# Designing a helical minibinder for an actinomycete heme-binding protein

The site on this heme-binding protein from Actinomycetes poses a mixed chemical problem. Exposed phenylalanines and valines offer a nonpolar surface, but around them lie charges of both signs and loops with polar backbone groups. A binder has to cover the oily surface without stranding those neighbors away from water.

Target sequence: MREPLSYEIAHGAALAALEAGRAEGHKVCAVVVNRSGVTKVLLSDDGVGLLGVETARRKAYTSAVSGVPTAKFAAFAASPQMEVAPPHLVDANLLPVAGGVPIVTADGEVIGAIGVGGADDTTDDRIAHQARESVAKIVA

Starting binder, with 69 residues: MISLREIRQIQHKAFDLMASDLSPEEKIEVLEKYLKILENNPPSEELERVYSIGKEFLQFAKNRLAKEQ

In silico complex, binder last:
Amino acid sequence: MREPLSYEIAHGAALAALEAGRAEGHKVCAVVVNRSGVTKVLLSDDGVGLLGVETARRKAYTSAVSGVPTAKFAAFAASPQMEVAPPHLVDANLLPVAGGVPIVTADGEVIGAIGVGGADDTTDDRIAHQARESVAKIVA
Amino acid sequence: MISLREIRQIQHKAFDLMASDLSPEEKIEVLEKYLKILENNPPSEELERVYSIGKEFLQFAKNRLAKEQ
Repeated sequence: MREPLSYEIAHGAALAALEAGRAEGHKVCAVVVNRSGVTKVLLSDDGVGLLGVETARRKAYTSAVSGVPTAKFAAFAASPQMEVAPPHLVDANLLPVAGGVPIVTADGEVIGAIGVGGADDTTDDRIAHQARESVAKIVA
Repeated sequence: MISLREIRQIQHKAFDLMASDLSPEEKIEVLEKYLKILENNPPSEELERVYSIGKEFLQFAKNRLAKEQ
């Protein structure tokens, strides 16, 4: 089985997310999953509640499955054709909330995703993007 | 043959298309073009994932069109 997203890369991205959160005055949970949605690393800062942890995990899953940031998935989920059949039609574990970002190689391969929870959706999303950028050279 | 980057571009465009203000008819037309491009290329794990999502999007747009009629 091919696994381009190493534990070391996943841990580095998750740690960068917690550091970015603290730099902005937020305590967050970061979850990194491989392309199959299997959790590689979960780091929860002190005081992040269950909802922050669960949303981080589901944001990571959503980004890994969809291949796009969850902010973009959320825009799709809010569109008129989804009015009757929201994301539950695709997968009950999906969460159409910003804060999840795919980890992509320079060649365009999605190798996993990172999800951030515990702040607001805009802040979570910024932190997730920063964490992905922190490992961009390594996964290139 | 399209590259992994081109497959990802199609995926991003498909999500943007679905989120747009275009009519269901317009979305169906564009989605069918994207799916045709994918069908004309050798299968790969990434292509199959993007194709599967695109097929779901096509069904969503068709369901919306039927509801409006």

Every structure described here, and every gain, loss or lack of change, is a computational estimate rather than a measurement. Each design is built on and compared with the reference, the best design so far. Substitutions are always in the binder.

## Arginine 8 to asparagine

Against the starting reference, arginine 8 to asparagine is predicted to make a poorer binder. Arg8, on helix 1, lies against target Val104 and Gly108. The shorter side chain may give up that reach, but the variant cannot be placed reliably on the target.

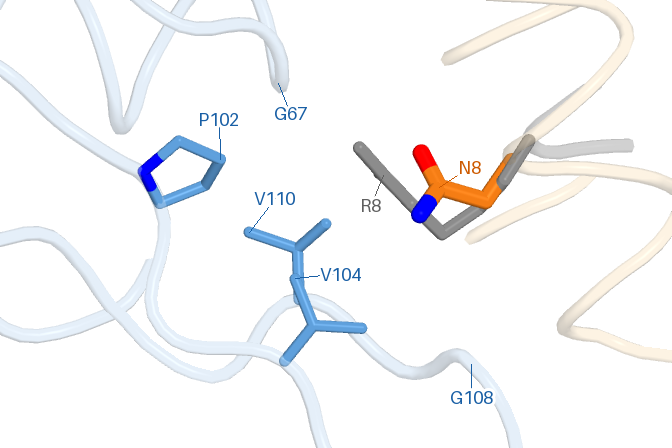
Arginine 8 to asparagine, with the old side chain gray, the new one orange, and target residues including Val104 and Gly108 blue. Only one of the repeated predictions is pictured each time, with dashes for its possible hydrogen bonds; the discussion ignores those that don't recur across predictions.

## Leucine 4 to isoleucine, phenylalanine 15 to isoleucine, lysine 27 to histidine

With these three substitutions in place, predicted binding is far weaker than for the reference. In the reference, Leu4 meets target Gly108, Lys27 on helix 2 hydrogen-bonds to target Gln81, and Phe15 on helix 1 nestles among target Ser66, Val68, Lys72, Phe73 and Phe76. Losing that ring is a plausible cause, but it is not tested alone and no dependable complex emerges.

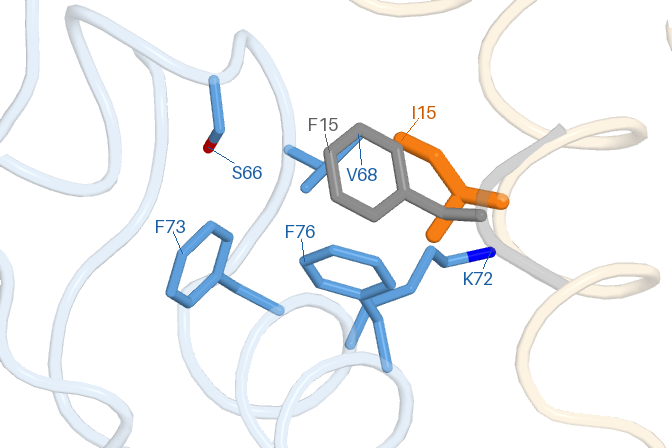
Phenylalanine 15 to isoleucine, overlaid on the earlier pose beside target Val68, Lys72, Phe73 and Phe76.

## Phenylalanine 60 to alanine

The modeled change is phenylalanine 60 to alanine, and it appears to enhance binding greatly. Phe60, on helix 3, contacts target Phe76, Gln81 and Met82, of which alanine keeps only Gln81. Binder Arg8 also leaves target Val104, and binder Arg64 loses its hydrogen bond to the target's Pro80 backbone. These losses do not explain the gain, though the ring may have been crowding the interface. This design becomes the reference.

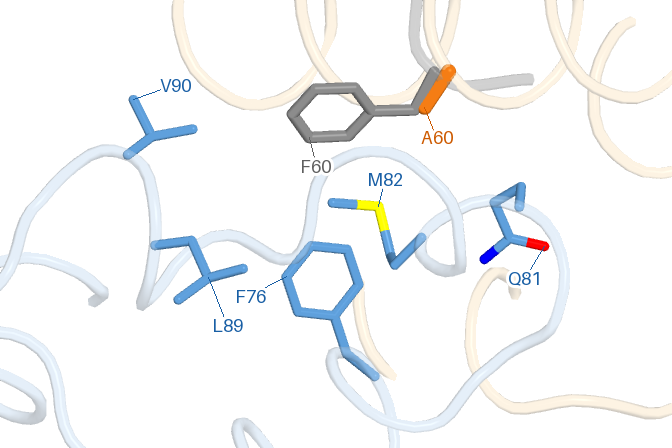
Phenylalanine 60 to alanine near target Phe76, Gln81 and Met82.

## Lysine 13 to alanine

Lysine 13 to alanine is predicted to leave a much poorer binder than the reference. Neither residue at this helix 1 position touches the target consistently, so local contacts offer no explanation. Farther away, binder Ala60 and Arg64 lose their packing against target Gln81 and Pro80, respectively.

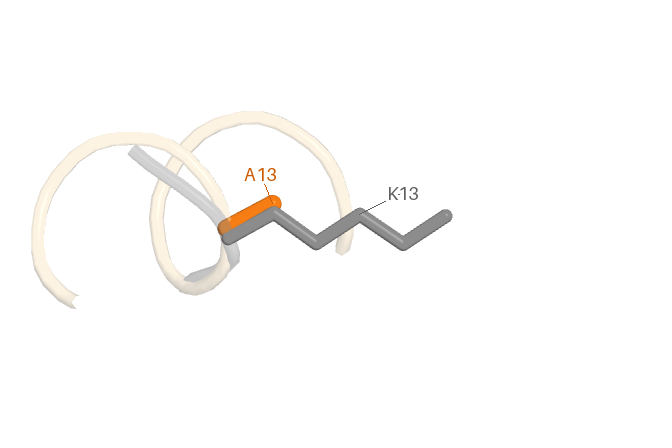
Lysine 13 to alanine, with no target residue close enough to draw.

## Phenylalanine 57 to aspartate

With phenylalanine 57 changed to aspartate, computed binding is weaker. The helix 3 ring rests against target Phe76, which aspartate only grazes, and a carboxylate is probably a poor partner for that nonpolar surface. Binder Phe15 also loses target Phe73. New packing by binder Arg8 and His12, against target Val104 and Lys72, does not compensate.

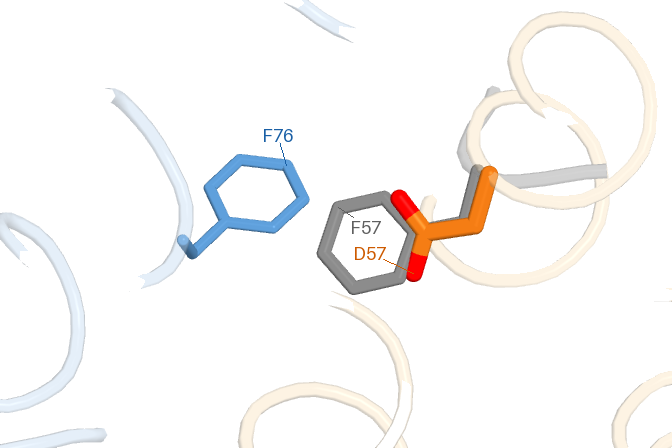
Phenylalanine 57 to aspartate opposite target Phe76.

## Arginine 8 to valine

Modeling arginine 8 to valine suggests severely impaired binding. In the current reference, Arg8 hydrogen-bonds to the target's Gly108 backbone and lies along target Val110, despite the nearby positive charge of target Arg35. Valine scarcely reaches this loop and has no side-chain donor, which may explain the decline. Binder Gln11 also loses contact with target Gly67, and binder Met18 its backbone hydrogen bond to target Ser79.

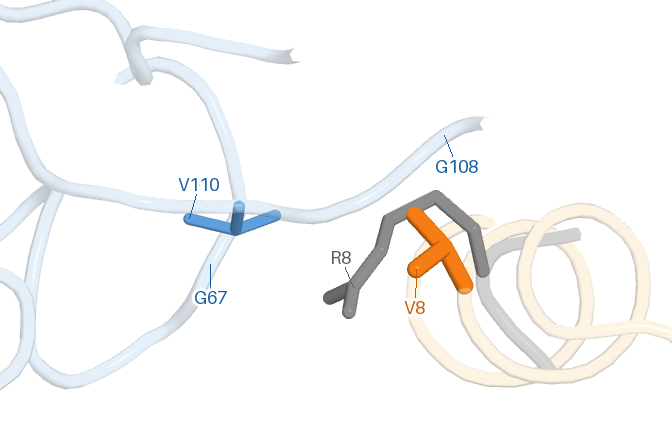
Arginine 8 to valine beside target Gly67, Gly108 and Val110.

## Arginine 8 to tryptophan, phenylalanine 15 to valine, alanine 61 to serine

This combination is predicted to give a far poorer binder, with no trustworthy placement on the target. It puts a bulky ring by the target's Gly108 loop, shrinks the side chain facing target Phe73 and Phe76, and adds a hydroxyl on helix 3 near target Gln81. Their separate costs are unknown.

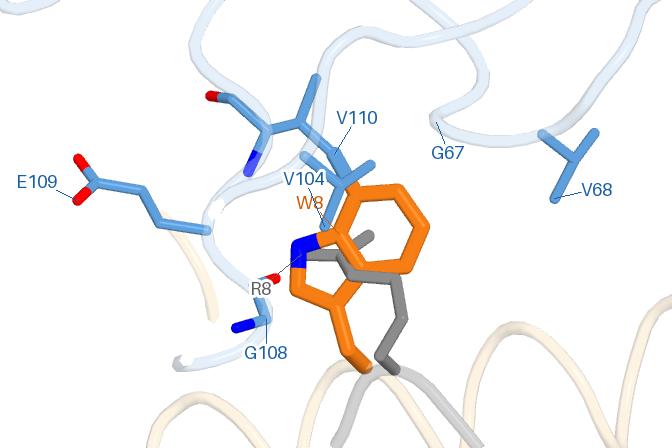
Arginine 8 to tryptophan near target Val104, Gly108, Glu109 and Val110.

## Arginine 5 to lysine, glutamine 11 to arginine, arginine 64 to alanine

With these substitutions, binding is expected to be much weaker. On helix 1, Lys5 keeps a hydrogen bond to target Ala106 but loses the one to Asp107. Binder Arg11 still lies against target Gly67 and Val68, without glutamine's bond to the Ser66 backbone. On helix 3, Ala64 gives up target Pro80 and the salt bridge to Glu83. The lost polar interactions may together account for the drop.

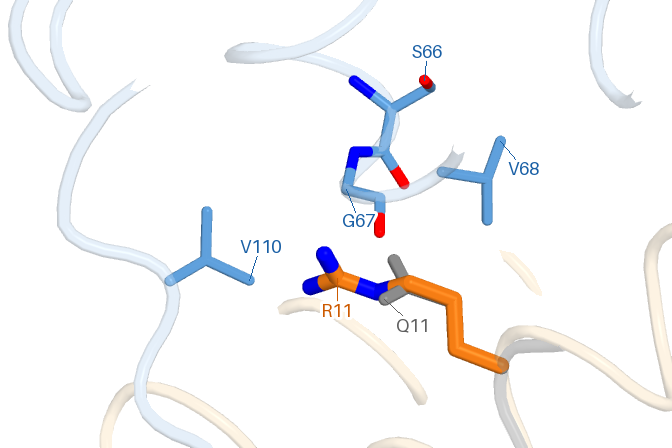
Glutamine 11 to arginine beside target Ser66, Gly67 and Val68.

## Isoleucine 53 to glutamate

The model for isoleucine 53 to glutamate indicates a large loss of binding. Ile53, on helix 3, only brushes target Val65 and Ser66, and glutamate brushes just Ser66. A charge may be hard to hydrate so near the interface. Helix 1 is affected too: Gln11 loses target Gly67, Phe15 loses target Phe73, and His12 trades its hydrogen bond to target Lys72 for packing.

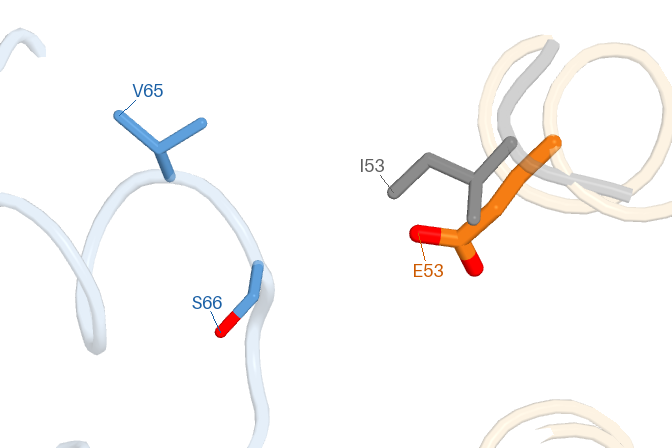
Isoleucine 53 to glutamate near target Val65 and Ser66.

## Arginine 8 to serine, arginine 49 to histidine, arginine 64 to histidine

Replacing these arginines is predicted to leave a far poorer binder. Binder Arg8 and Arg49 both sit near target Arg35, so repulsion might ease. However, the three arginines also supply packing, a hydrogen bond to target Gly108 and a salt bridge to target Glu83. Shorter residues may forfeit these, though the resulting arrangement is too uncertain to tell.

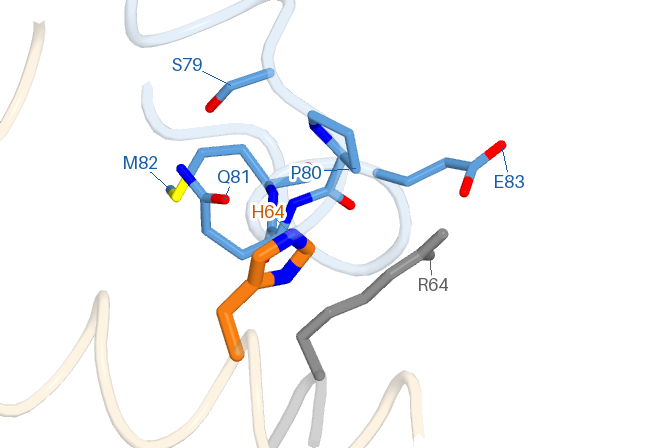
Arginine 64 to histidine, overlaid on the earlier pose near target Pro80, Gln81 and Glu83.

## Methionine 18 to tyrosine

With methionine 18 changed to tyrosine, predicted binding is far weaker. Met18, on helix 1, fits against target Phe76 and Gln81 while its backbone hydrogen-bonds to target Ser79 and Gln81. A rigid ring may not fit where the flexible chain does, but there is no reliable structure to confirm this.

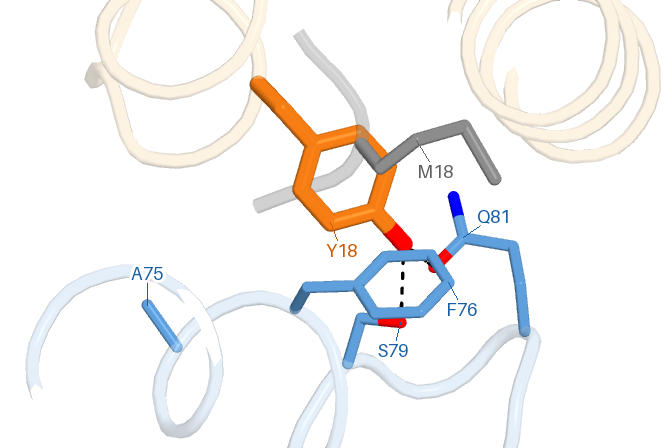
Methionine 18 to tyrosine among target Ala75, Phe76, Ser79 and Gln81.

## Phenylalanine 57 to valine

Phenylalanine 57 to valine, as modeled, impairs binding sharply and leaves the binder's position unresolved. Valine is nonpolar but probably too short to replace the ring against target Phe76. Together with the aspartate result, this suggests that the position needs reach as well as hydrophobicity.

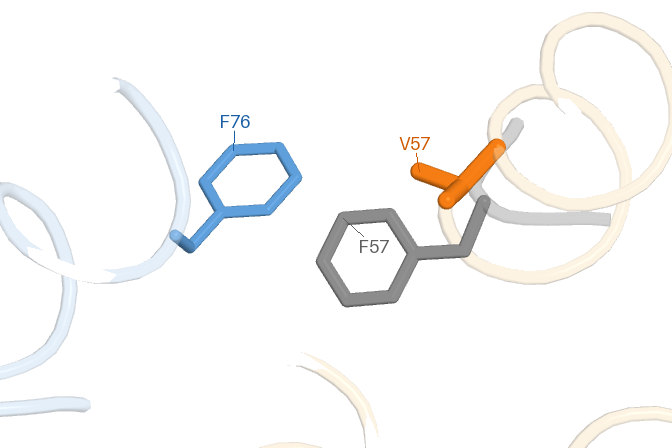
Phenylalanine 57 to valine, overlaid on the earlier pose opposite target Phe76.

## Arginine 8 to asparagine, glutamine 11 to arginine, histidine 12 to aspartate

Against the reference, these helix 1 substitutions are predicted to make a better binder. Asn8 keeps the hydrogen bond to the target's Gly108 backbone without placing a charge near target Arg35. Binder Arg11 now approaches that charge, but bonds to the target backbone at Gly67 instead of Ser66 and still covers Val68. Binder Asp12 only skims target Val68 and Lys72, losing histidine's hydrogen bond, although its charge may suit the lysine. Binder Leu4 gains target Glu109, while binder Arg5 loses its backbone bond to target Asp107.

Asn8 and Arg11 each appeared in an earlier unfavorable design, so their value probably depends on context, and no single substitution can take the credit. All three carry forward in the new reference.

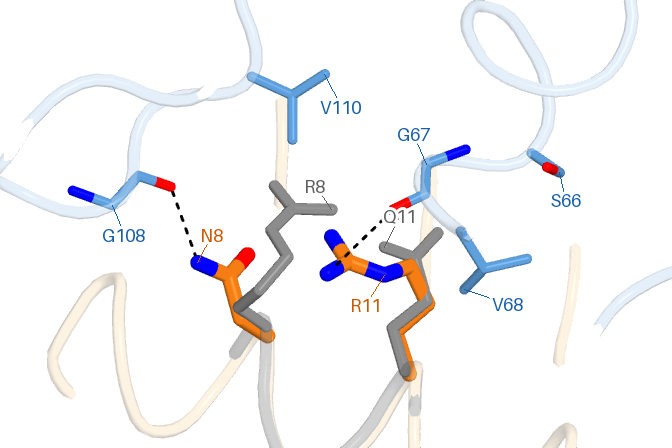
Glutamine 11 to arginine and arginine 8 to asparagine near target Gly67, Val68 and Gly108.

## Arginine 5 to lysine

With arginine 5 changed to lysine, computed binding is about the same. The hydrogen bond to the target's Ala106 backbone gives way to glancing contact with Ala106 and Asp107, suggesting that this bond contributes little here. The reference keeps arginine.

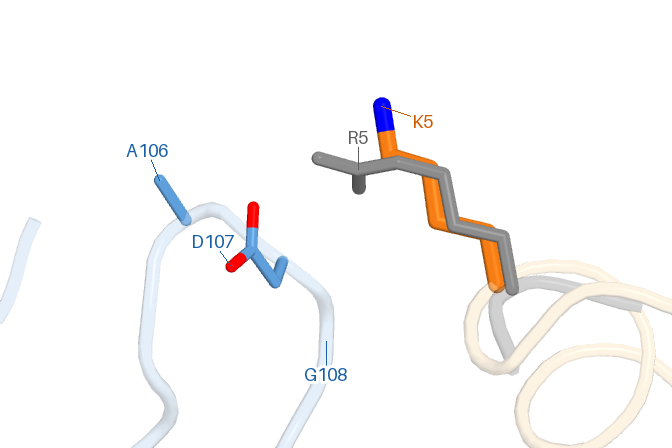
Arginine 5 to lysine beside target Ala106, Asp107 and Gly108.

## Arginine 5 to phenylalanine, phenylalanine 57 to isoleucine, arginine 64 to asparagine

Modeled together, these substitutions appear to weaken binding greatly. Binder Phe5 finds no lasting contact, whereas Ile57 still meets target Phe76. Binder Asn64 hydrogen-bonds to the target's Gln81 backbone but loses Pro80 and Glu83, and binder Met18 loses its backbone bond to target Gln81. The missing salt bridge is one possible cause among several.

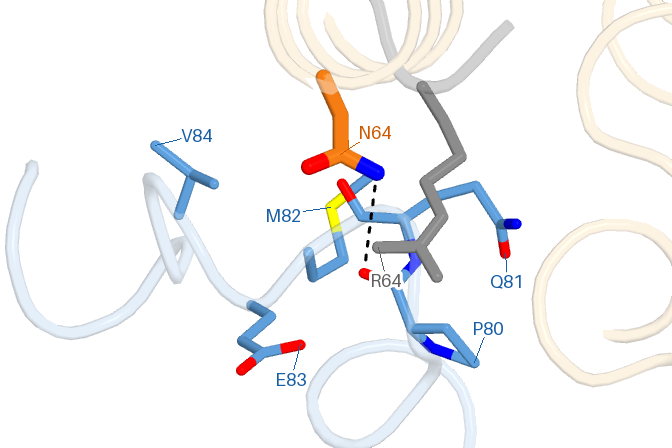
Arginine 64 to asparagine near target Pro80, Gln81 and Glu83.

## Arginine 11 to proline, aspartate 12 to asparagine, methionine 18 to glutamate

This set is predicted to leave a much poorer binder, without a credible bound structure. Pro11 could distort helix 1 and cannot reproduce arginine's bond to target Gly67, while binder Glu18 would bring charge toward target Phe76. Binder Asn12 removes a negative charge near target Lys72. Any of these could contribute.

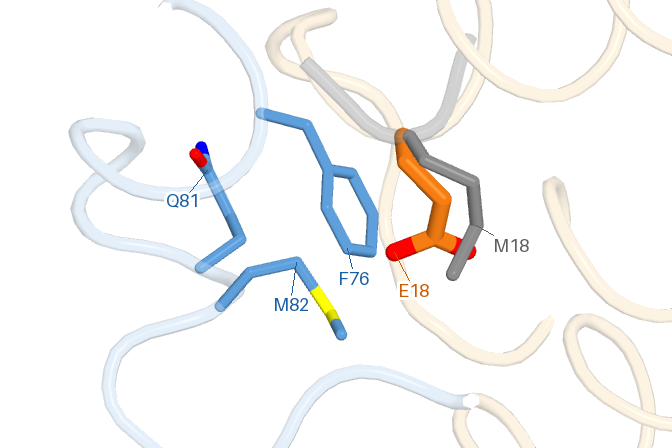
Methionine 18 to glutamate beside target Phe76, Gln81 and Met82.

## Glutamate 46 to alanine, arginine 49 to tyrosine, alanine 61 to leucine

With these helix 3 substitutions in place, predicted binding is far weaker. Ala46 loses the salt bridge to target Arg35, Tyr49 hydrogen-bonds to target Tyr61 and Asp91, and Leu61 presses against target Gln81. The binder shifts, so that its Met18 and Ala60 lose packing with target Gln81, and its Arg64 with target Pro80. The new contacts apparently do not repay those given up.

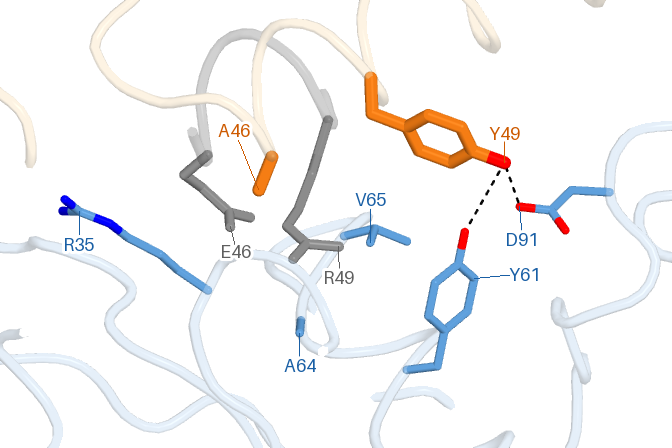
Arginine 49 to tyrosine and glutamate 46 to alanine near target Arg35, Tyr61 and Asp91, with the old binder overlaid on the new pose.

## Arginine 11 to methionine

The modeled substitution is arginine 11 to methionine, and it appears to impair binding heavily. Methionine makes only faint contact with target Ser66, giving up the Gly67 hydrogen bond and the packing against Gly67 and Val68. Binder Leu4 loses target Gly108, although binder Arg5 gains contacts on that loop. Arg11's interactions seem to outweigh any repulsion from target Arg35.

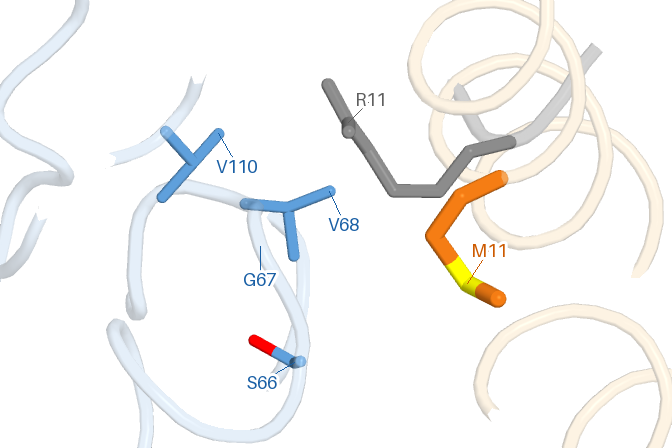
Arginine 11 to methionine beside target Ser66, Gly67 and Val68.

## The resulting design and what the target favors

The best design carries phenylalanine 60 to alanine, arginine 8 to asparagine, glutamine 11 to arginine and histidine 12 to aspartate. It is predicted to bind far better than the start, and its interface is modeled with confidence.

Final sequence: MISLREINQIRDKAFDLMASDLSPEEKIEVLEKYLKILENNPPSEELERVYSIGKEFLQAAKNRLAKEQ

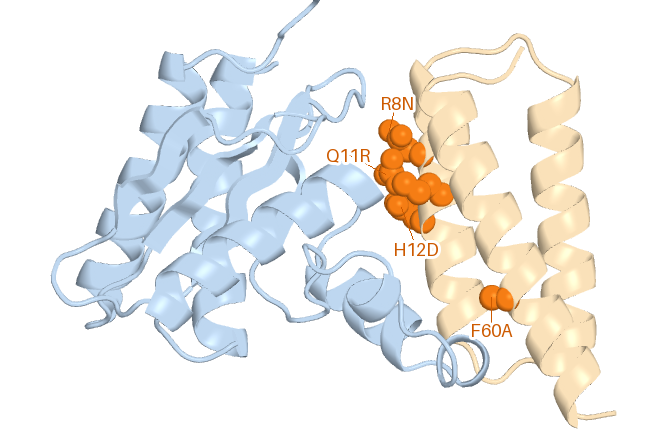
The final complex, with the target pale blue, the binder pale orange and side chains that differ from the start as orange spheres.

The predictions favor a nonpolar center built from binder Phe15, Met18 and Phe57 around target Phe76, with a small alanine at binder position 60. Single substitutions support a flexible nonpolar chain at 18 and a large one at 57. The case for an aromatic ring at 15 rests on its contacts and on combined changes.

Around that center, they favor polar side chains that reach the target's backbone: binder Arg11 to target Gly67 and binder Asn8 to target Gly108, adopted together with Asp12. Binder Glu46 and Arg64 form salt bridges to target Arg35 and Glu83 and seem worth keeping, although neither is tested alone. Binder position 5 accepts arginine or lysine.

The predictions disfavor acidic residues at binder positions 53 and 57, valine at 8 or 57, methionine at 11, tyrosine at 18 and phenylalanine at 60. They also caution against replacing binder Lys13 with alanine, even though it makes no steady contact with the target.